Side-chain changes in a minibinder against a MEDS domain-containing protein

A binder that covers a mixed protein surface must solve two chemical problems at once: it has to shield nonpolar groups from water, and it has to supply partners for the polar groups it buries alongside them. The site considered here, on a MEDS domain-containing protein from Steroidobacter denitrificans, sets leucine, isoleucine and tyrosine among glutamines, arginines and the backbone of a strand. The binder is a helical protein of 63 residues. None of these binders has been made or assayed; every structure and binding effect is computed.

Target sequence: MIRQTITYGFELMNSAHAAHFAQFFETDEALIEAACSYLRDAIDANCTGVALTTMQHRERIETRLNSMGLAPAALAAAYRYITLDAHRALDSFMIDGCPDRQRFHHSMGQLIRQAAARGQPVCVFSEVVPLLAAAGRRRCAVEVEDLWNELTRLYSFTLCCAYPLATFENDENTRARLCALHQPGVQSCI

Starting binder: SREEKREALKERIDFLFLQHGAEGAEEQADAQLDYLADEGDFSKEEIAEIFKEQLAKYKEENA

A model of the two together, with the target as the first chain:
Amino acid sequence: MIRQTITYGFELMNSAHAAHFAQFFETDEALIEAACSYLRDAIDANCTGVALTTMQHRERIETRLNSMGLAPAALAAAYRYITLDAHRALDSFMIDGCPDRQRFHHSMGQLIRQAAARGQPVCVFSEVVPLLAAAGRRRCAVEVEDLWNELTRLYSFTLCCAYPLATFENDENTRARLCALHQPGVQSCI
Amino acid sequence: SREEKREALKERIDFLFLQHGAEGAEEQADAQLDYLADEGDFSKEEIAEIFKEQLAKYKEENA
């Protein structure tokens, strides 16, 4: 069961704070459903929805969004739905297998500024750090989550980091470290 | 101001390069230029010139 991140969005409107949380999923189907619910809720709340996912997951997300009546192509043209391939995002700031802070602020800051261009709240659903964790680059995953937290101090946005649960089956310590870099949220492993 | 709008347009175009790369952004250009021209701040011809300028800078920085 996925819990909504929009609740933290309301608090951001009152304090100009960003929200950064993690959710864990047993299956890709659960991840796709959660992404679609997150993006729909963002769009229904007049936020700009951002999908920072793999191309394969984006295709499945957009197929489902269409079936829900949201018309992602029209939303994208109106700058209410923005996508960036998670591997392209990684390529934009990873140097020699390590995240580069200046590049991260440049490219991910650019993403957030573009998503905020119409003056609407920004809600991001991201697989970027989970991809690093899944590739066994767990220190890098922690570093990038820390960099996301730096951006939350510069810009107002909500970020959901979507992790496959299997990523941490044998590494609870890393999972605990990554969770500690996120705001508390409803546990959503069904 | 028009100067601020021009800089914002450059940033939108630069973001297309982040999203799609140079080749992918060129494939997206016709649709994106139409949408930007419909906003009314710039003609399609003006937007195309700015796109060419930003593309040249992108290619130089990423050579």

In the starting model, the binder's first helix makes most of the contact. Arg12 rests against the target's Tyr79 and Gln114, Phe15 against its Ile82, Gln110, Leu111 and Gln114, and Leu18 against its Leu84 and Ser107. The binder's Gln19 hydrogen-bonds to the backbone of target Thr83, while the backbone at binder positions 17 to 19 bonds to target Arg88. From the second helix, Tyr35 reaches target Ala77.

Each mutant is built from, and compared with, the best design so far, called the template. All changes are in the binder; residues numbered above 63 belong to the target.

1. The first mutant has serine in place of Arg12, tyrosine in place of Phe15 and valine in place of Leu18. Predicted binding goes down sharply. The complex cannot be modelled reliably, so the new contacts are unknown. All three original side chains lie against the target; shortening two while adding a hydroxyl near target Ile82 and Leu111 plausibly spoils the fit.

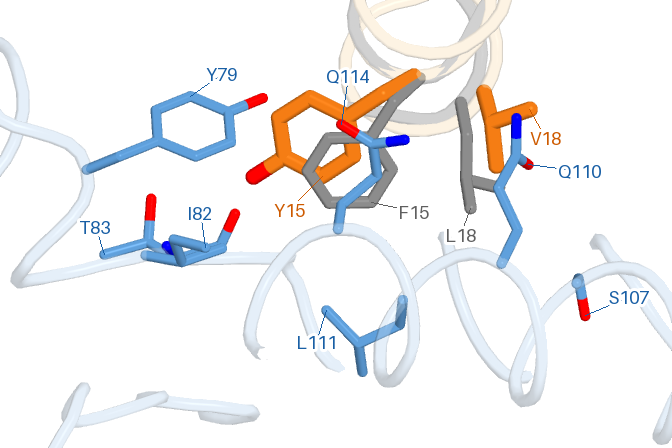
Tyr15 and Val18, laid onto the template's pose near target Ile82, Ser107 and Leu111, with old side chains gray, new ones orange and target residues blue. In every panel, a dashed line is a polar contact in that particular model; the discussion ignores those that don't recur across predictions.

2. With tyrosine for Glu11, isoleucine for Asp14, asparagine for Gln19 and arginine for Tyr35, computed binding deteriorates greatly. No dependable pose emerges. The two acids only graze the target, so the likelier costs are elsewhere: asparagine may be too short to reach the backbone of target Thr83, and arginine brings a charge toward nonpolar Ala77.

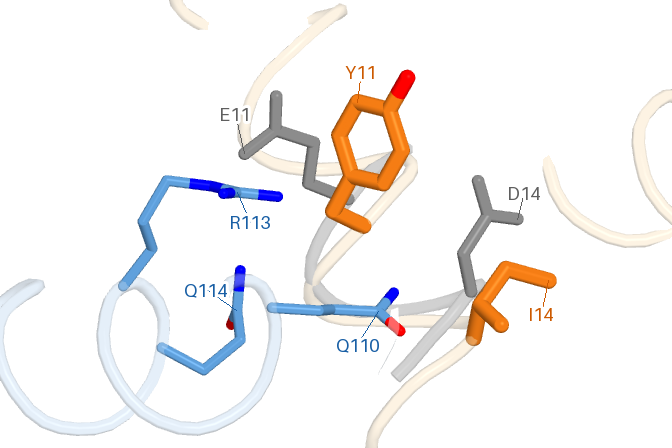
Tyr11 and Ile14, laid onto the template's pose beside target Gln110, Arg113 and Gln114.

3. The binder is changed to carry alanine at Phe15, valine at Leu18 and proline at Glu39. What follows for predicted binding is severe impairment, and the binder's placement becomes uncertain. The smaller side chains would leave nonpolar surface around target Leu84 and Leu111 uncovered. Glu39 has no lasting contact, but proline could distort its helix.

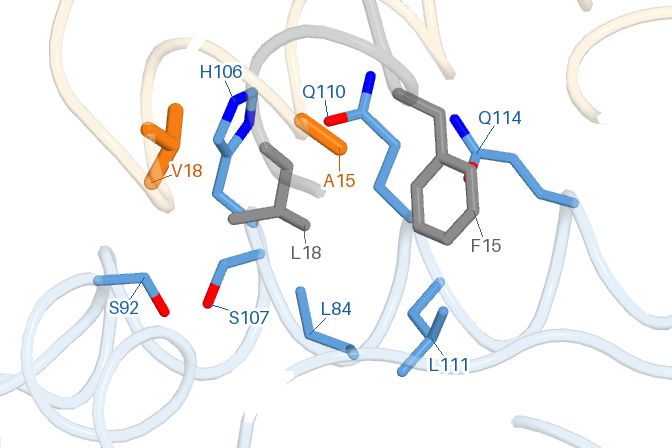
Ala15 and Val18 with target Leu84, Ser107, Leu111 and Gln114.

4. With threonine in place of Asp14 and arginine in place of both Phe15 and Glu39, the binder is predicted to underperform the template by a wide margin. It finds no trustworthy pose. Positions 14 and 39 offer little contact to lose, so suspicion falls on Arg15, whose charge would be costly to bury beside target Ile82 and Leu111.

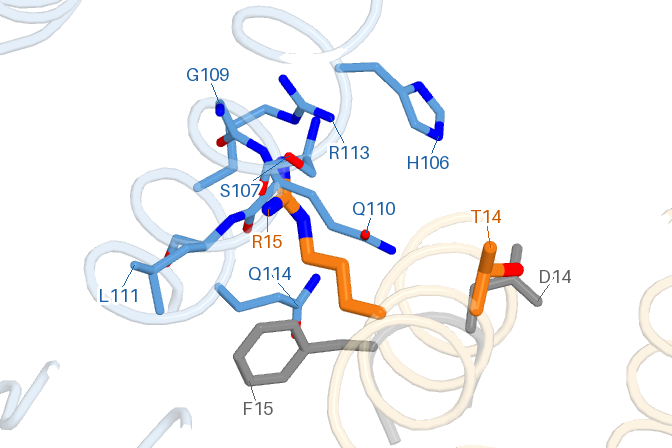
Arg15 and Thr14, laid onto the template's pose near target Gln110, Leu111 and Arg113.

5. Next come leucine for Phe15, isoleucine for Leu18 and histidine for Tyr35. Modelled binding goes down steeply, with no reliable structure to inspect. Positions 15 and 18 remain hydrophobic, which suggests that shape matters too: leucine lacks the broad face of a ring, and isoleucine branches close to the backbone. The more polar histidine may share the blame.

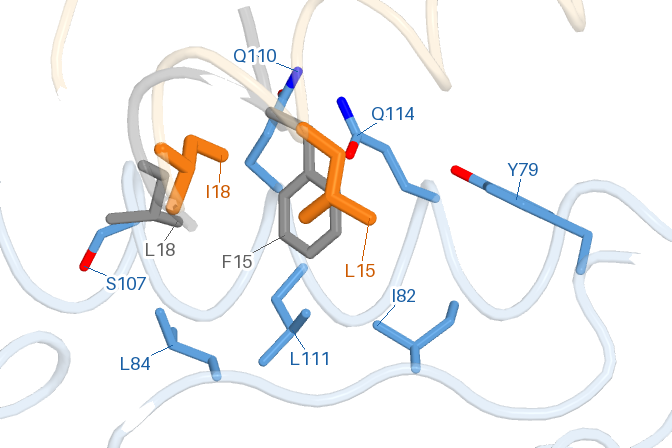
Leu15 and Ile18 with target Ile82, Leu84, Ser107 and Leu111.

6. With aspartate for Glu11, valine for Ala48 and glutamate for Lys52, predicted binding holds about steady. Where Glu11 merely brushes the target, Asp11 hydrogen-bonds to Gln110 and Gln114 and forms a salt bridge with Arg113. Binder Arg12 also gains a hydrogen bond to target Tyr79, while the other changes lie away from the interface in the third helix. Exposed polar bonds compete with water, which may explain why they bring no clear return. The starting design remains the template.

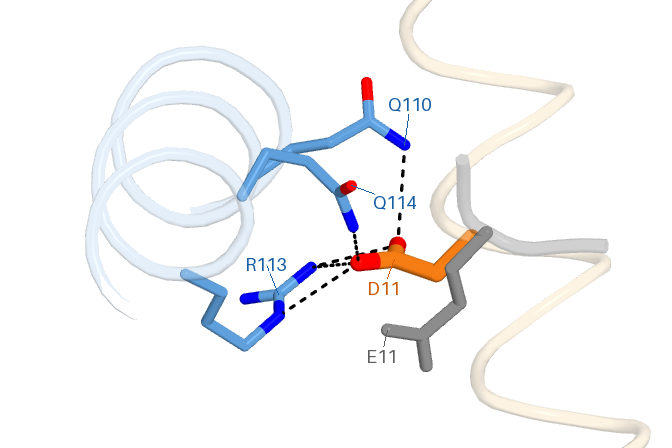
Asp11 with target Gln110, Arg113 and Gln114.

7. The binder receives phenylalanine in place of Leu18, tyrosine in place of His20 and lysine in place of Ala31. The predicted effect on binding is enhancement. Phe18 keeps the leucine's contacts with target Leu84 and Ser107 and extends to Ser92 and Met108, although the backbone bonds from positions 17 and 18 to target Arg88 disappear. In the second helix, Gln32 settles against target Ala77 and Tyr35 against Tyr79. Tyr20 and Lys31 make only glancing contact, so fuller packing by the ring is the likeliest cause, though it is not isolated. This mutant becomes the template.

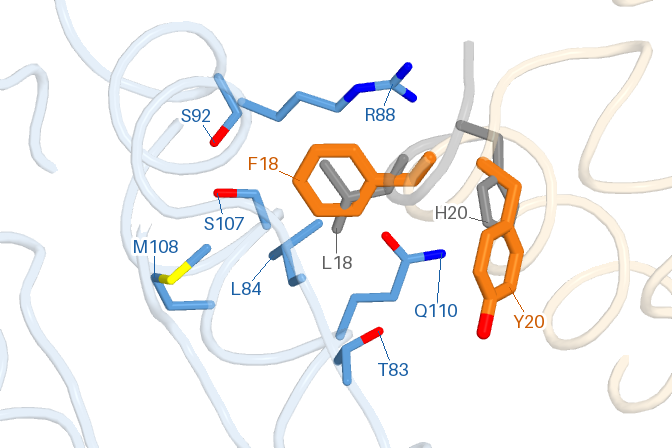
Phe18 and Tyr20 with target Leu84, Arg88, Ser92, Ser107 and Met108.

8. With proline for Glu11, arginine for Tyr20 and glutamate for Gln32, the mutant is expected to fall far short of the template. Its pose is unresolved. Gln32 hydrogen-bonds to the backbone of target Ala76 and lies against Ala77 and Tyr79; glutamate has no side-chain donor and would bring a charge there. Proline may also disrupt the first helix, and Arg20 may repel target Arg88.

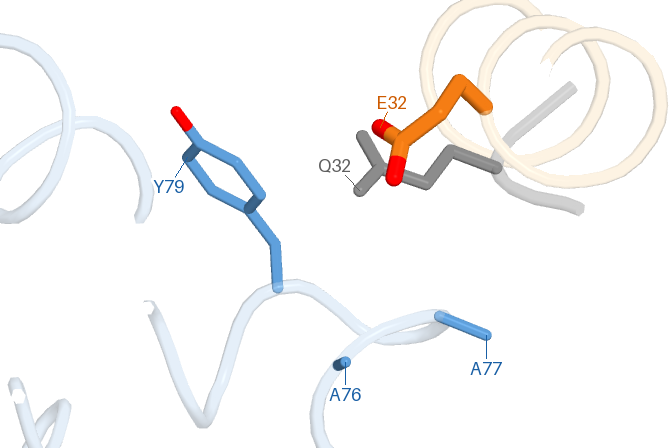
Glu32, laid onto the template's pose beside target Ala76, Ala77 and Tyr79.

9. This mutant carries threonine for Arg12, tyrosine for Phe15, leucine for Phe18 and phenylalanine for Tyr35. Computed binding goes down heavily, and no credible complex forms. Positions 12 and 35 both lie against target Tyr79 in the template, so the changes disturb that patch as well as the seats of both phenylalanines. Their effects cannot be separated.

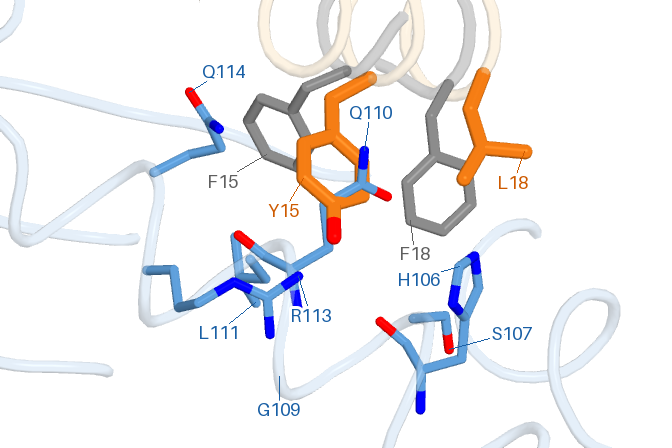
Tyr15 and Leu18, laid onto the template's pose near target Ser107, Gln110, Leu111 and Gln114.

10. With aspartate for Glu11, leucine for both Phe17 and Phe18, and histidine for Tyr20, predicted binding deteriorates. Asp11 again bonds to target Gln110, Arg113 and Gln114, and the backbone bonds to Arg88 return. Leu18, however, keeps its packing with Leu84 while losing Ser92, Ser107 and Met108, and the second helix gives up the contacts of Gln32 with Ala77 and Tyr35 with Tyr79. The added polar bonds apparently cannot make up for the lost packing.

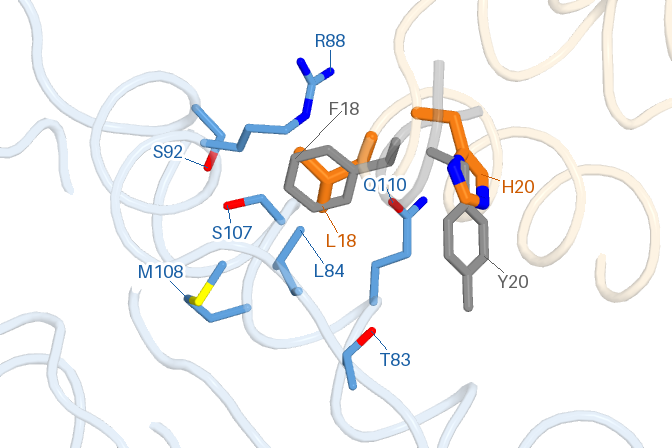
Leu18 and His20 with target Leu84, Arg88, Ser92 and Met108.

11. The changes are arginine for Phe15, leucine for Gln19 and glutamine for Tyr20. A large impairment of binding is predicted, without a well-defined pose. Tyr20 is peripheral, but Arg15 again brings charge toward nonpolar residues, and leucine cannot supply the side-chain hydrogen bond that Gln19 makes to the backbone of target Thr83.

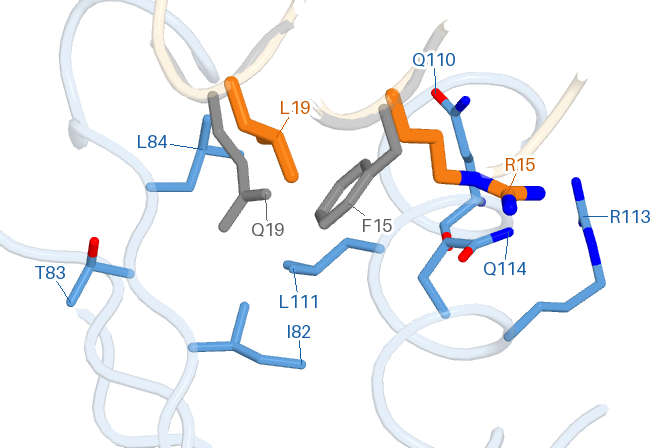
Arg15 and Leu19, laid onto the template's pose near target Ile82, Thr83 and Leu111.

12. With glutamate in place of Arg12, leucine in place of Phe15 and alanine in place of Gln28, the binder is modelled to underperform the template badly. Glu12 trades packing on target Tyr79 for a salt bridge with Arg118, which binder Glu39 also engages, and binder Leu36 meets Tyr79. Position 28 stays clear of the target. Leu15 retains Gln114 but loses Ile82, Gln110 and Leu111, a vacancy that probably outweighs the new ion pairs.

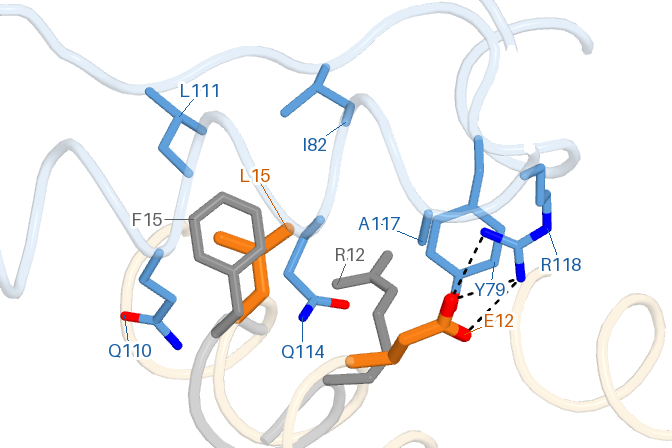
Leu15 and Glu12 with target Tyr79, Ile82, Leu111, Gln114 and Arg118.

13. Methionine replaces Leu9, aspartate replaces Glu11 and leucine replaces Phe42. Predicted binding goes up. Positions 9 and 42, in the first helix and a loop, make no persistent contact before or after, and Asp11 here only skims target Gln110 and Gln114, as the glutamate does. These contacts do not explain the gain. The mutant becomes the template, with all three changes.

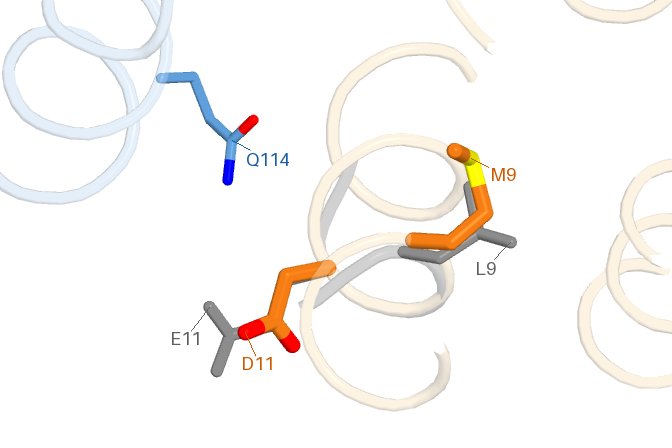
Asp11 and Met9, shown with target Gln114.

14. With histidine for Arg12, isoleucine for Phe15 and glycine for Gln32, computed binding deteriorates markedly. The pose is too uncertain to read. The template's Arg12 lies along target Tyr79 and hydrogen-bonds to Gln114, a span histidine may not manage. Isoleucine lacks the ring's breadth, and glycine removes the side chain facing target Ala77 and Tyr79 while tending to loosen a helix.

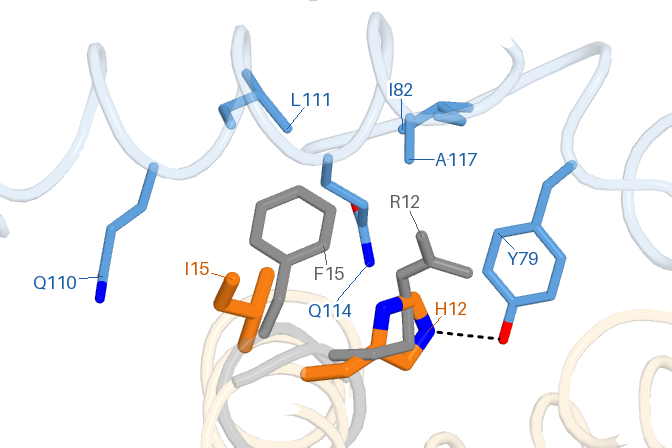
Ile15 and His12 with target Tyr79, Ile82, Leu111 and Gln114.

15. The binder is given glutamine for Arg12, serine for Phe15 and glutamate for Gln32. The expected consequence for binding is strong impairment. The binder shifts on the target: Gln12 keeps Tyr79 but bonds to the backbone of Ala77 instead of Gln114, Glu32 moves onto Ala73 and Ala76, and Ser15 offers a hydrogen bond to Gln114 in place of the ring's packing. Gln19 gains contact with Thr83, but Phe18 loses Ser92 and Met108, and Tyr35 loses Tyr79. The changes thus appear to unseat even side chains that are left intact.

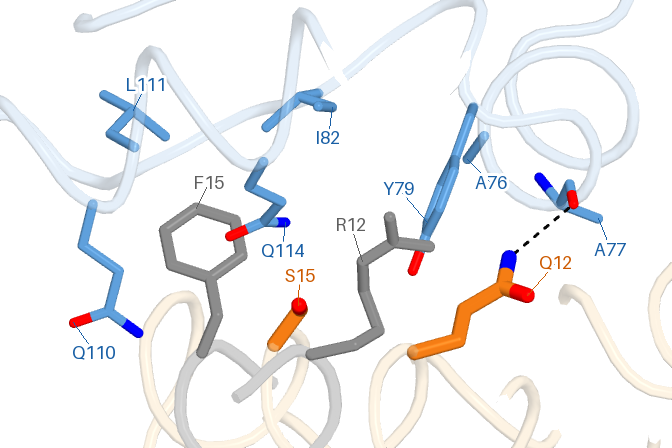
Ser15 and Gln12 with target Ala77, Tyr79, Leu111 and Gln114.

16. With leucine for Ala29, glutamine for Asp30, leucine for Gln32 and serine for Gly40, the mutant is predicted to outbind the template. Of these second-helix positions, only 32 touches the target consistently. Leu32 forgoes the hydrogen bond to the backbone of Ala76 but stays against Ala77 and Tyr79, whose methyl group and ring plausibly suit a nonpolar neighbour. The other changes might steady the helix, so the credit cannot be assigned. All four pass into the new template.

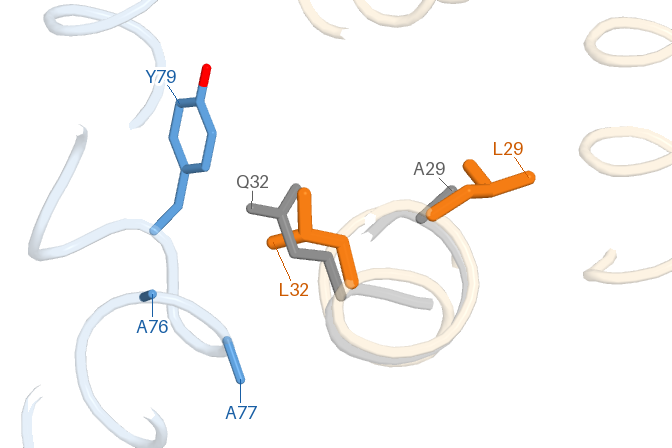
The changes to Leu32 and Leu29, shown with target Ala76, Ala77 and Tyr79.

17. This mutant has asparagine for Asp11, isoleucine for Arg12, tyrosine for Phe15 and phenylalanine for Leu32. Modelled binding goes down drastically, leaving no convincing pose. Position 11 is marginal, but isoleucine cannot make the bond from Arg12 to target Gln114, Tyr15 again adds a hydroxyl near nonpolar residues, and Phe32 may crowd target Ala77 and Tyr79.

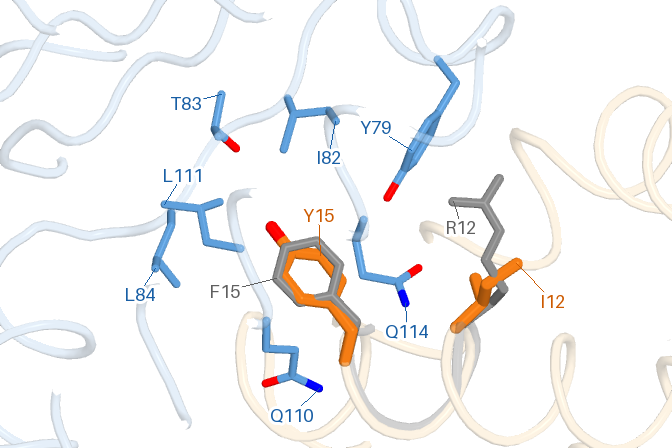
Tyr15 and Ile12, laid onto the template's pose near target Tyr79, Ile82, Leu111 and Gln114.

18. With threonine for Phe18, aspartate for Tyr20, serine for Lys31 and alanine for Leu32, predicted binding deteriorates substantially. Thr18 only grazes target Leu84, Arg88 and Gln110, abandoning Ser92, Ser107 and Met108. Ala32 still meets Ala77 and Tyr79, and positions 20 and 31 stay peripheral. Binder Asp11 takes up a hydrogen bond to Gln114 as Arg12 exchanges its own for packing; Leu36 gains Tyr79, and Tyr35 loses Arg118. Removal of the ring at position 18 is probably the main cost.

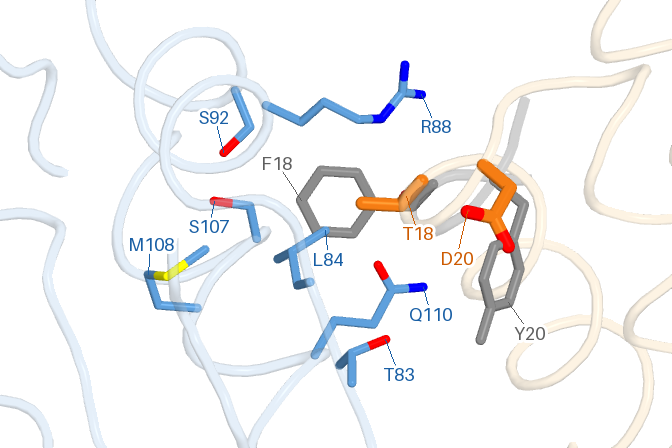
Thr18 and Asp20 with target Leu84, Arg88, Ser92, Ser107 and Met108.

The best design is mutant 16, which also inherits the changes of mutants 7 and 13. It is predicted to bind far better than the starting design, and its interface is modelled with confidence.

Final binder: SREEKREAMKDRIDFLFFQYGAEGAEEQLQKLLDYLADESDLSKEEIAEIFKEQLAKYKEENA

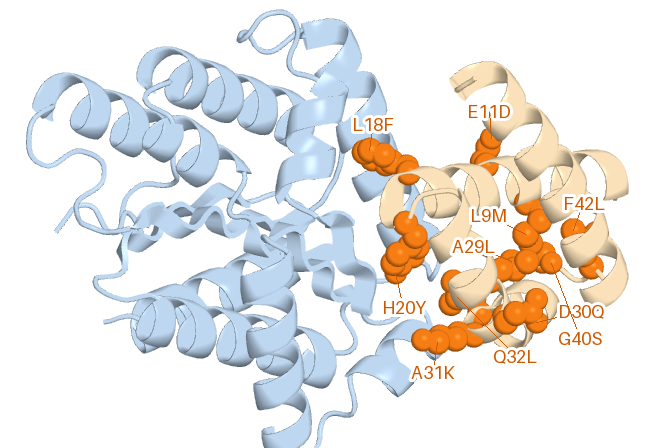
The whole final complex, with the target pale blue, the binder pale orange and the side chains that differ from the start as orange spheres.

For this target, the predictions favor two phenylalanines on the binder's first helix. Phe15 covers target Ile82, Gln110, Leu111 and Gln114, and every mutant that replaces it, even with tyrosine or leucine, fares much worse. Phe18 spans target Leu84, Ser92, Ser107 and Met108; leucine is workable there but covers less, and valine, isoleucine and threonine appear only in much poorer mutants. Because changes always come in groups, these preferences are inferences from recurring patterns.

Around the rings, the models favor Gln19, with the length and polarity to bond to the backbone of target Thr83, and Arg12, which lies along Tyr79 and bonds to Gln114, although Arg12 is never changed without Phe15. On the second helix, they favor a medium-sized nonpolar side chain, Leu32, against target Ala77 and Tyr79, together with Tyr35 against Ala78, Tyr79 and Arg118. They argue against small or charged side chains at position 15, small ones at 18, an acid at 32 and proline within the contacting helices, and against giving up close packing for exposed hydrogen bonds or salt bridges.